# Shaping a nanobody for a DUF3783 protein

How can a few flexible loops grip a surface that is partly oily and partly charged? On this DUF3783 domain-containing protein from Anaerocolumna, loops bearing aromatic and aliphatic side chains adjoin glutamate-rich helical turns. A binder must cover the nonpolar patches while compensating polar groups for the water they lose.

Target sequence: MKETIVLFNIPVREKRLKIGKALLPLGIAVKAADKKDYLQSIDYLAGYKDMSGIKDIYDGSELEGEMIVMAGLSGAKMETVLTALKKAGVQKTCLKAVLTDTNRFWTAPELYEELIKEYNKMNEQP

Starting nanobody: QVQLQESGGGLVQAGGSLTLSCAVSGLISSIKAMGWFRQAPGKEREFVAAISRVGGYTYYTDSVKGRFTISRDNAKNTVFLQMNSLKPEDTAVYYCAAATRPGGVLYRTEAAYDYWGQGTQVTVSS

Here is the predicted structure of the unmutated complex.
Amino acid sequence: MKETIVLFNIPVREKRLKIGKALLPLGIAVKAADKKDYLQSIDYLAGYKDMSGIKDIYDGSELEGEMIVMAGLSGAKMETVLTALKKAGVQKTCLKAVLTDTNRFWTAPELYEELIKEYNKMNEQP
Amino acid sequence: QVQLQESGGGLVQAGGSLTLSCAVSGLISSIKAMGWFRQAPGKEREFVAAISRVGGYTYYTDSVKGRFTISRDNAKNTVFLQMNSLKPEDTAVYYCAAATRPGGVLYRTEAAYDYWGQGTQVTVSS
Repeated sequence: MKETIVLFNIPVREKRLKIGKALLPLGIAVKAADKKDYLQSIDYLAGYKDMSGIKDIYDGSELEGEMIVMAGLSGAKMETVLTALKKAGVQKTCLKAVLTDTNRFWTAPELYEELIKEYNKMNEQP
Repeated sequence: QVQLQESGGGLVQAGGSLTLSCAVSGLISSIKAMGWFRQAPGKEREFVAAISRVGGYTYYTDSVKGRFTISRDNAKNTVFLQMNSLKPEDTAVYYCAAATRPGGVLYRTEAAYDYWGQGTQVTVSS
């Protein structure tokens, strides 16, 4: 299993470079997903399946915020990665998910919607 | 509980057009995607088209691409299948289906769908 971090809607190039530099010593592949590929499964975008992708191009809206998917990391390495992301400037508002057997077939917009529901629940407003 | 009611089926000459409708009622907020399936006599039910709620993505089986269009009218809680350039091989009972879990690329499979309509017959004469 290849350890991989997939970046969604992190448009500032300097921020993407900081993330890449922070994760390089850990031996973790970093991929930036292109919005045109948002019809693909998360699994496909993480490179875990050697199968044909969906041929159609996504033409919908970009995600409303940043999202990062973490694939193939052990629990201990996950903690190290989260610390490195924080030092690279990744805020709490950036939604983070682990690739699972349940969500691997989802699209990025669907995953984001599920994560934003959880984020909003934790940050209830009067 | 989601209830689905198809309408708009009938007899049409090859090359003609039909619009199928699927009226949706009940717990509409739980719906993640809507799909159309069809079953010809003596064959297994097959995927035709789907539309996801998040992003409004549309999926089509290859044999209907360019001829069929799935759409939805959120104000009327209705999903449509516009069928153009109909062929005798399009003859089938057409079923509307609703998925209440995120599915991504799995929306092209029956297993993704929790609720089914009763079906409407489409007959295309040569």

All structures here are computed, and every outcome is a model's assessment of the interface, not a measurement. Numbering is sequential along each chain, not by an antibody scheme. Residues belong to the nanobody unless called the target's. Each step mutates the baseline, the best design so far.

## Step 1

Problem: Neither Gly55 in CDR2 nor Ala111 in CDR3 steadily touches the target. What does G55A/A111N do?

Solution: Predicted affinity increases greatly, and both mutations enter the baseline. Ala55 packs against target Tyr58 and Pro109, while Asn111 makes no steady contact. Tyr57 gains a hydrogen bond to target Thr107, and Tyr59 bonds to the backbone of target Leu39 and packs on target Ile54. The new methyl may help seat CDR2, but neither mutation is tested alone.

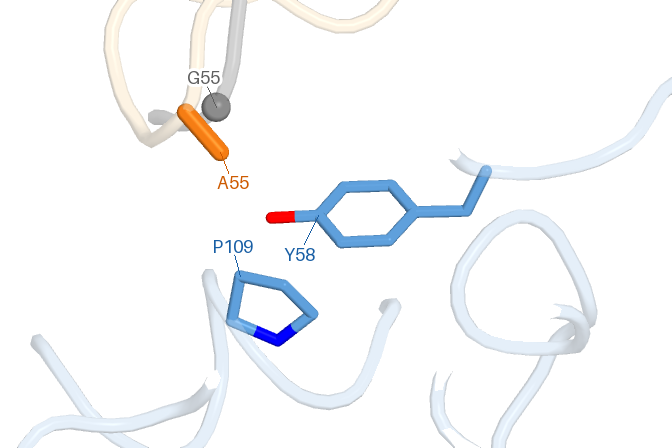
G55A beside target Tyr58 and Pro109, with the old side chain gray, the new one orange and target residues blue. Each close-up shows one of several predicted models, with close polar atoms joined by dashes; the discussion ignores those that don't recur across predictions.

## Step 2

Problem: Arg53 in CDR2 forms a salt bridge with target Glu113. How does R53N fare?

Solution: The variant is predicted to bind more tightly and becomes the baseline. Asn53 has no steady contact, so the bridge seems dispensable. In the starting design the arginine also lies near target Lys117, and like-charge repulsion may offset its benefit.

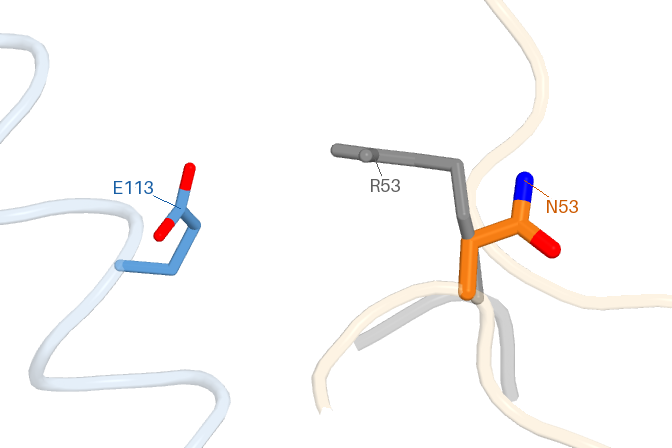
R53N with target Glu113.

## Step 3

Problem: Met34 in CDR1 has no steady target contact. Does M34V matter?

Solution: Predicted binding is sharply reduced, so Met34 stays. Val34 makes no contact either, yet Tyr59 loses its hold on target Leu39, and Pro102 its packing on target Glu110. This position usually faces a nanobody's core, so methionine may support the loops from beneath.

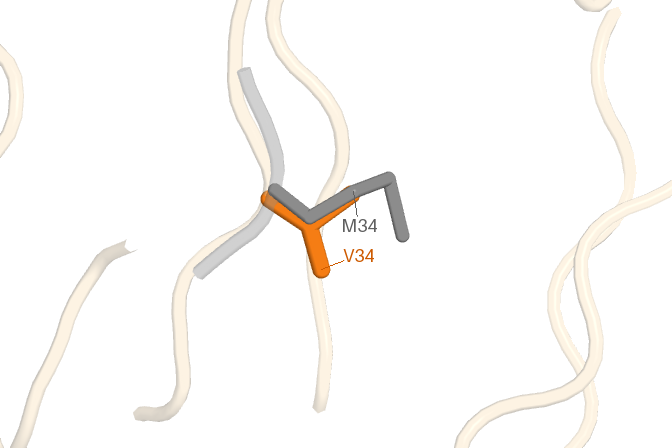
M34V, with no target residue close enough to draw.

## Step 4

Problem: Val105 in CDR3 packs on target Ser41, Ile54 and Phe105, forming a backbone-to-backbone hydrogen bond with the last. What follows from V105Y?

Solution: Predicted affinity decreases steeply. Tyr105 keeps only the packing on target Phe105, while Tyr57 loses its bond to target Thr107 and Tyr59 lets go of target Leu39. The ring is probably too large for this niche.

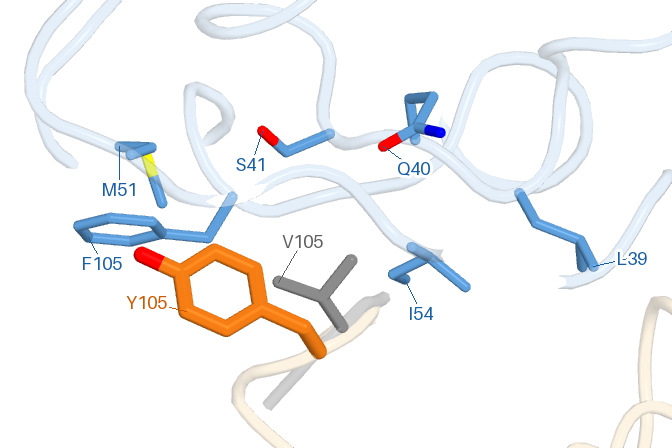
V105Y among target Ser41, Ile54 and Phe105.

## Step 5

Problem: The backbone of Gly104 in CDR3 hydrogen-bonds to target Glu110. What happens with G104T?

Solution: Predicted binding is far weaker, with no reliable bound arrangement. A branched side chain may crowd the target or disfavor a backbone shape open to glycine.

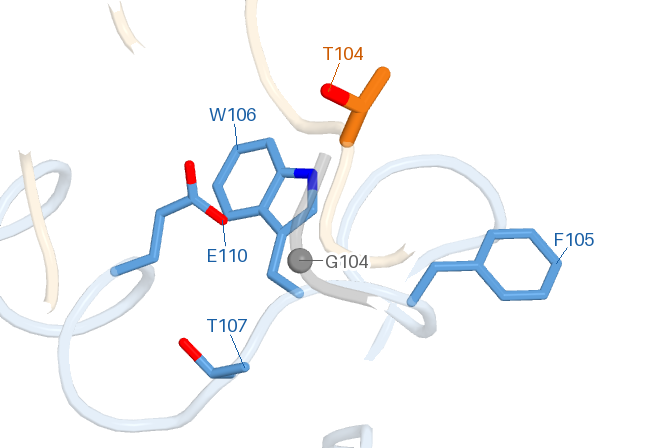
G104T laid onto the earlier design's pose, near target Trp106, Thr107 and Glu110.

## Step 6

Problem: Val105 nestles among target Ser41, Ile54 and Phe105. How does flexible methionine compare in V105M?

Solution: The variant is predicted to bind much more weakly, and its placement is uncertain. Hydrophobicity seems insufficient: like tyrosine, methionine may overrun the space.

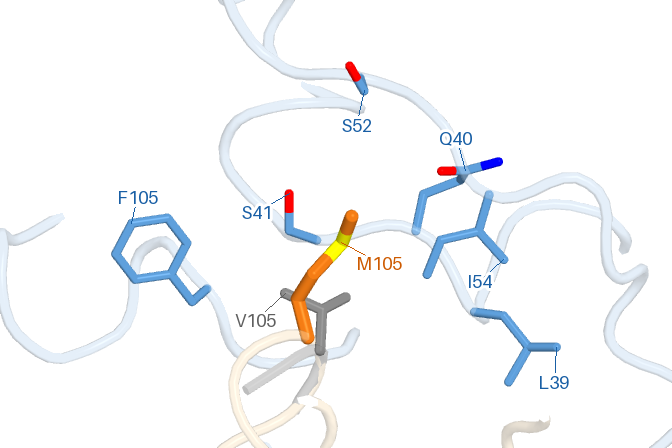
V105M near target Ser41, Ile54 and Phe105.

## Step 7

Problem: Tyr57 in CDR2 packs on target Leu39, Tyr58 and Thr107 and hydrogen-bonds to that threonine. Gly104 bonds to target Glu110. What does Y57N/G104S do?

Solution: Predicted affinity decreases heavily, and no dependable complex emerges. Asparagine offers little packing surface, and serine may disturb the loop as threonine seems to. Either could be responsible.

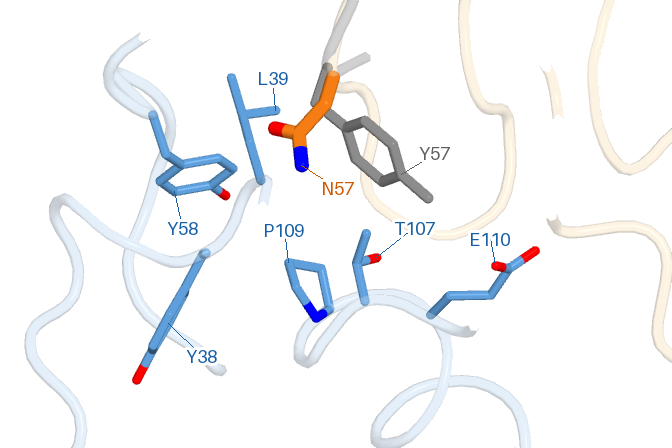
Y57N laid onto the earlier design's pose, near target Leu39, Tyr58 and Thr107.

## Step 8

Problem: Tyr59 in CDR2 bonds to the backbone of target Leu39 and packs on target Leu39 and Ile54. Tyr107 in CDR3 both packs against and hydrogen-bonds to target Glu110. How does Y59F/Y107R fare?

Solution: Predicted binding is greatly reduced, leaving the pose in doubt. Phenylalanine lacks the hydroxyl, and arginine, despite complementing glutamate's charge, lacks the ring. Their effects cannot be separated.

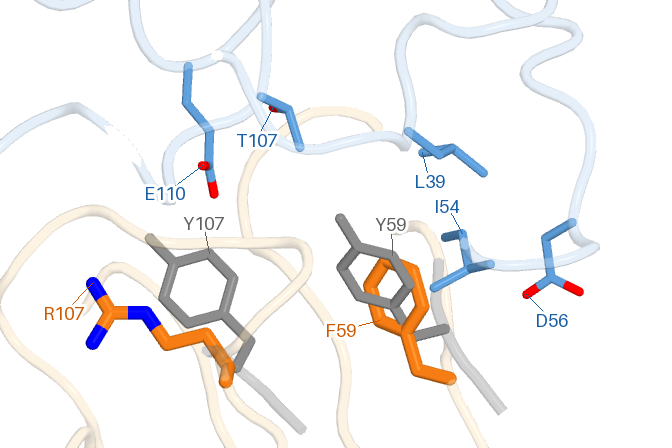
Y59F/Y107R with target Leu39, Ile54 and Glu110.

## Step 9

Problem: Val105 touches target Ser41, Ile54 and Phe105. What does one more carbon do in V105I?

Solution: Predicted affinity decreases, though less than with tyrosine or methionine. Ile105 keeps all of valine's contacts, and Tyr57 adds a hydrogen bond to target Glu110. The contacts do not explain the loss, but a snug niche would fit all three substitutions.

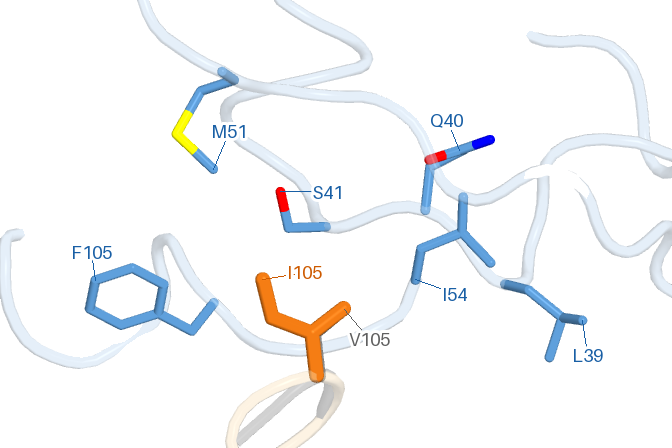
V105I among target Ser41, Ile54 and Phe105.

## Step 10

Problem: Tyr107 lies against target Glu110 and hydrogen-bonds to it. What is the effect of Y107S?

Solution: The design is predicted to bind far more weakly and cannot be placed with confidence. Serine retains a hydroxyl but probably lacks the ring's reach and surface.

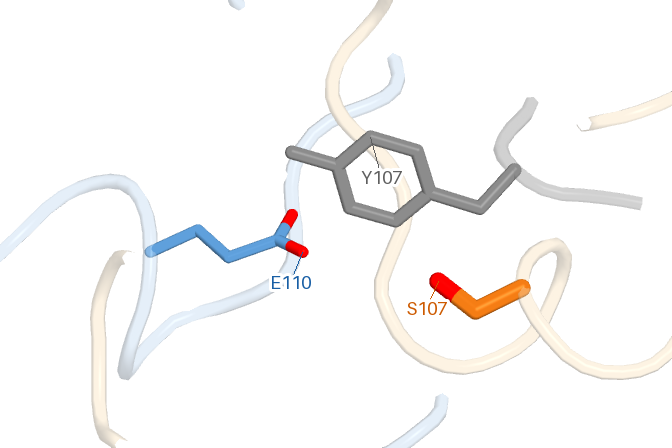
Y107S with target Glu110.

## Step 11

Problem: Ala112 in CDR3 makes no steady target contact. What comes of A112I?

Solution: Predicted binding is improved, and Ile112 joins the baseline. It has no steady contact either, though Tyr57 gains a hydrogen bond to target Glu110. That bond also accompanies the loss in step 9, so it is an incomplete explanation. Isoleucine may brace CDR3 internally.

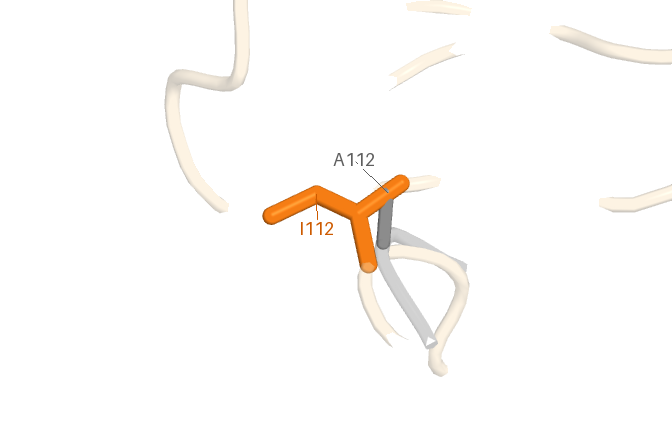
A112I, with no target residue close enough to draw.

## Step 12

Problem: Pro102 in CDR3 packs on target Trp106, Glu110 and Glu114, and its backbone hydrogen-bonds to the tryptophan. What does P102G do?

Solution: Predicted affinity decreases sharply, with no trustworthy pose. Glycine removes both a packing surface and a backbone restraint, and both plausibly matter.

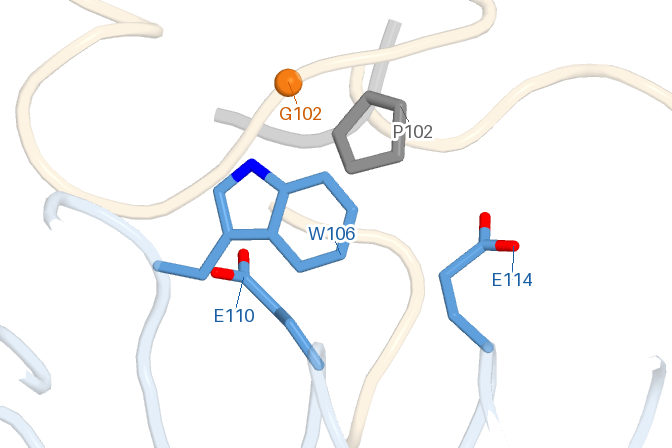
P102G beside target Trp106, Glu110 and Glu114.

## Step 13

Problem: Tyr57 packs on target Leu39, Tyr58 and Thr107 and bonds to target Thr107 and Glu110. Val105 sits against target Ser41, Ile54 and Phe105. How does Y57M/V105I fare?

Solution: Predicted binding is much reduced. Ile105 preserves valine's contacts. Met57 keeps the packing and adds target Pro109, but loses the hydrogen bonds. Tyr59 disengages, while Asp62 gains a salt bridge with target Lys55. Since V105I alone costs less on the previous baseline, Y57M probably adds to the damage.

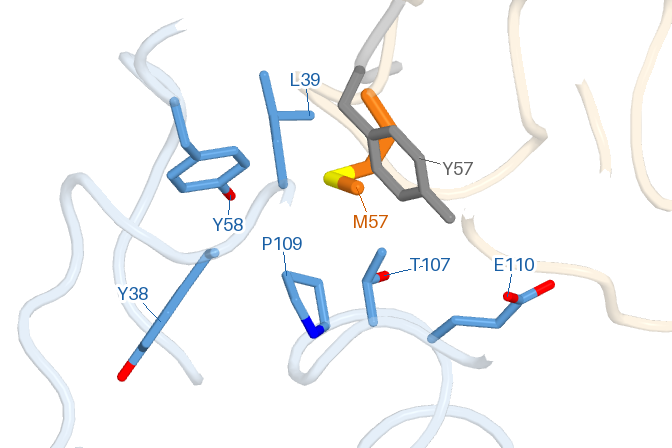
Y57M near target Leu39, Tyr58, Thr107, Pro109 and Glu110.

## Step 14

Problem: Ala55 packs on target Tyr58, and Tyr59 holds target Leu39 and Ile54. What follows from A55Y/Y59L?

Solution: The variant is predicted to bind much more weakly. Tyr55 moves onto target Leu63 and Pro109, and Leu59 keeps only the packing on target Leu39. At target Glu110, Tyr57 gains packing, but Pro102 loses its packing and Gly103 its backbone bond. Bulk at 55 may shift the binder, though the missing Tyr59 could also contribute.

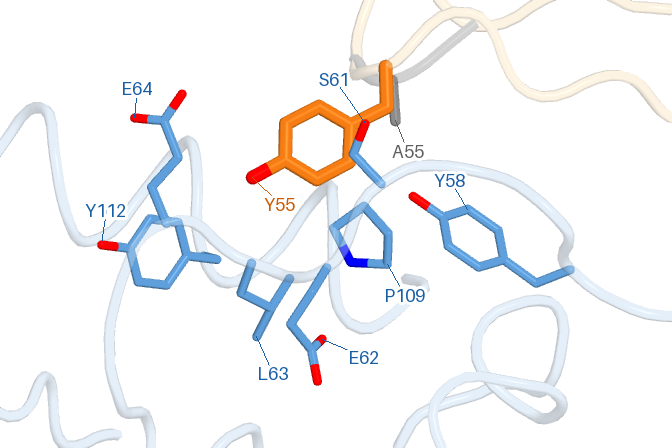
A55Y near target Tyr58, Leu63 and Pro109.

## Step 15

Problem: Thr58 in CDR2 grazes target Leu39, and Leu106 in CDR3 packs on target Phe105. What does T58S/L106V do?

Solution: Predicted affinity decreases greatly. Both replacements keep those contacts, but packing is lost between Tyr59 and target Leu39, Pro102 and target Glu110, and Arg108 and target Ile54. Either trimmed side chain may leave its neighbors less supported.

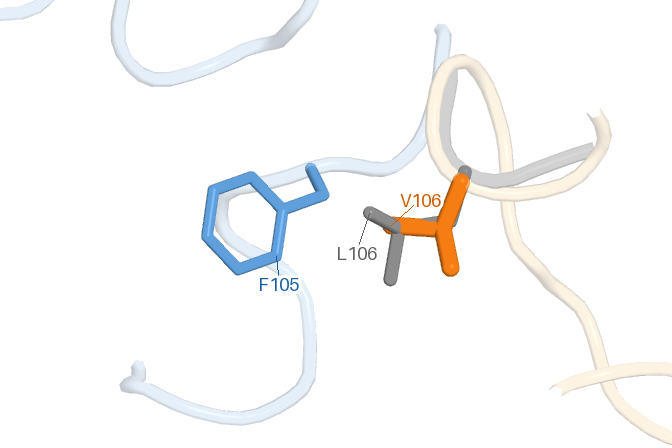
L106V beside target Phe105.

## Step 16

Problem: Tyr57 touches target Leu39, Tyr58 and Thr107 and, like the backbone of Gly103 in CDR3, bonds to target Glu110. What happens with Y57E/G103W?

Solution: Predicted binding is severely reduced, and no convincing complex forms. Glu57 could repel target Glu110, and Trp103 could crowd the loop's approach. Neither is isolated.

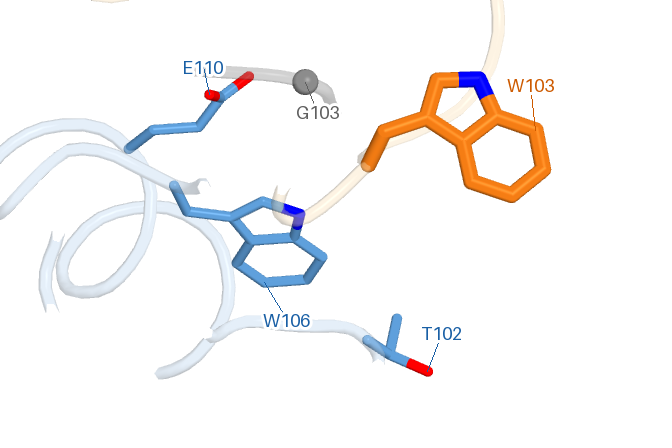
G103W laid onto the earlier design's pose, near target Thr102, Trp106 and Glu110.

## Step 17

Problem: Tyr59 packs on target Leu39 and Ile54 and bonds to the leucine's backbone. How does Y59V fare?

Solution: It is predicted to bind more weakly. Val59 retains only the packing on target Leu39, and a new salt bridge from Arg108 to target Asp56 does not compensate. Tyrosine's reach and hydroxyl likely both help.

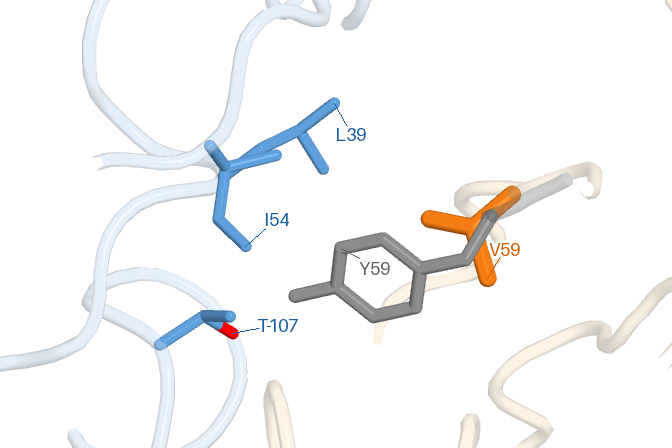
Y59V near target Leu39, Ile54 and Thr107.

## Step 18

Problem: Tyr107 packs on and bonds to target Glu110. What does Y107T do?

Solution: Predicted affinity decreases drastically, and the pose is unresolved. As with serine, a hydroxyl on a short side chain seems no substitute for one on a ring.

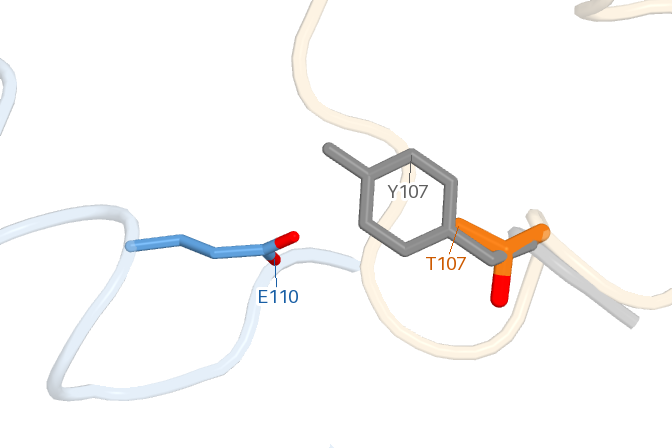
Y107T with target Glu110.

## The resulting design

The best design, from step 11, carries R53N/G55A/A111N/A112I. It has a confidently modelled interface and is predicted to bind far more tightly than the start.

Final sequence: QVQLQESGGGLVQAGGSLTLSCAVSGLISSIKAMGWFRQAPGKEREFVAAISNVAGYTYYTDSVKGRFTISRDNAKNTVFLQMNSLKPEDTAVYYCAAATRPGGVLYRTENIYDYWGQGTQVTVSS

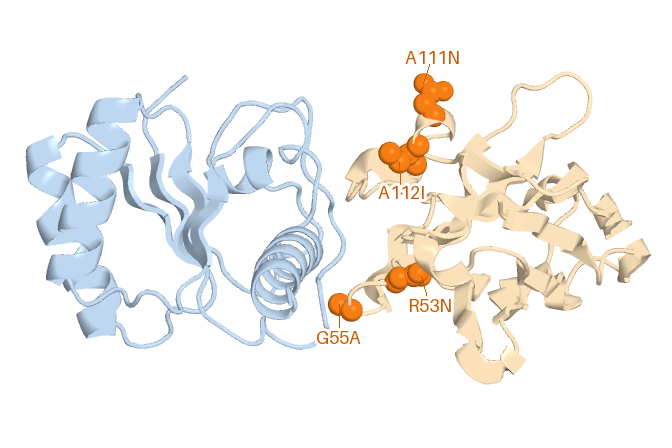
The final complex, with the target pale blue, the binder pale orange and side chains that differ from the start as orange spheres.

## What this target wants

In CDR3, the predictions favor rigid Pro102 against target Trp106, compact Val105 among target Ser41, Ile54 and Phe105, and aromatic, hydrogen-bonding Tyr107 on target Glu110. That glutamate also receives backbone bonds from Gly103 and Gly104, and Leu106 covers target Phe105.

In CDR2, they favor tyrosines at 57 and 59, which pack around target Leu39 while making hydrogen bonds, with small Ala55 against target Tyr58 and neutral Asn53. The evidence for positions 55, 57, 103 and 106 comes only from paired mutations. Away from the contact surface, Met34 and Ile112 are preferred, perhaps as loop supports.

The predictions argue against enlarging 104 or 105, shortening the tyrosines, replacing Pro102 with glycine, or assuming that a salt bridge always helps.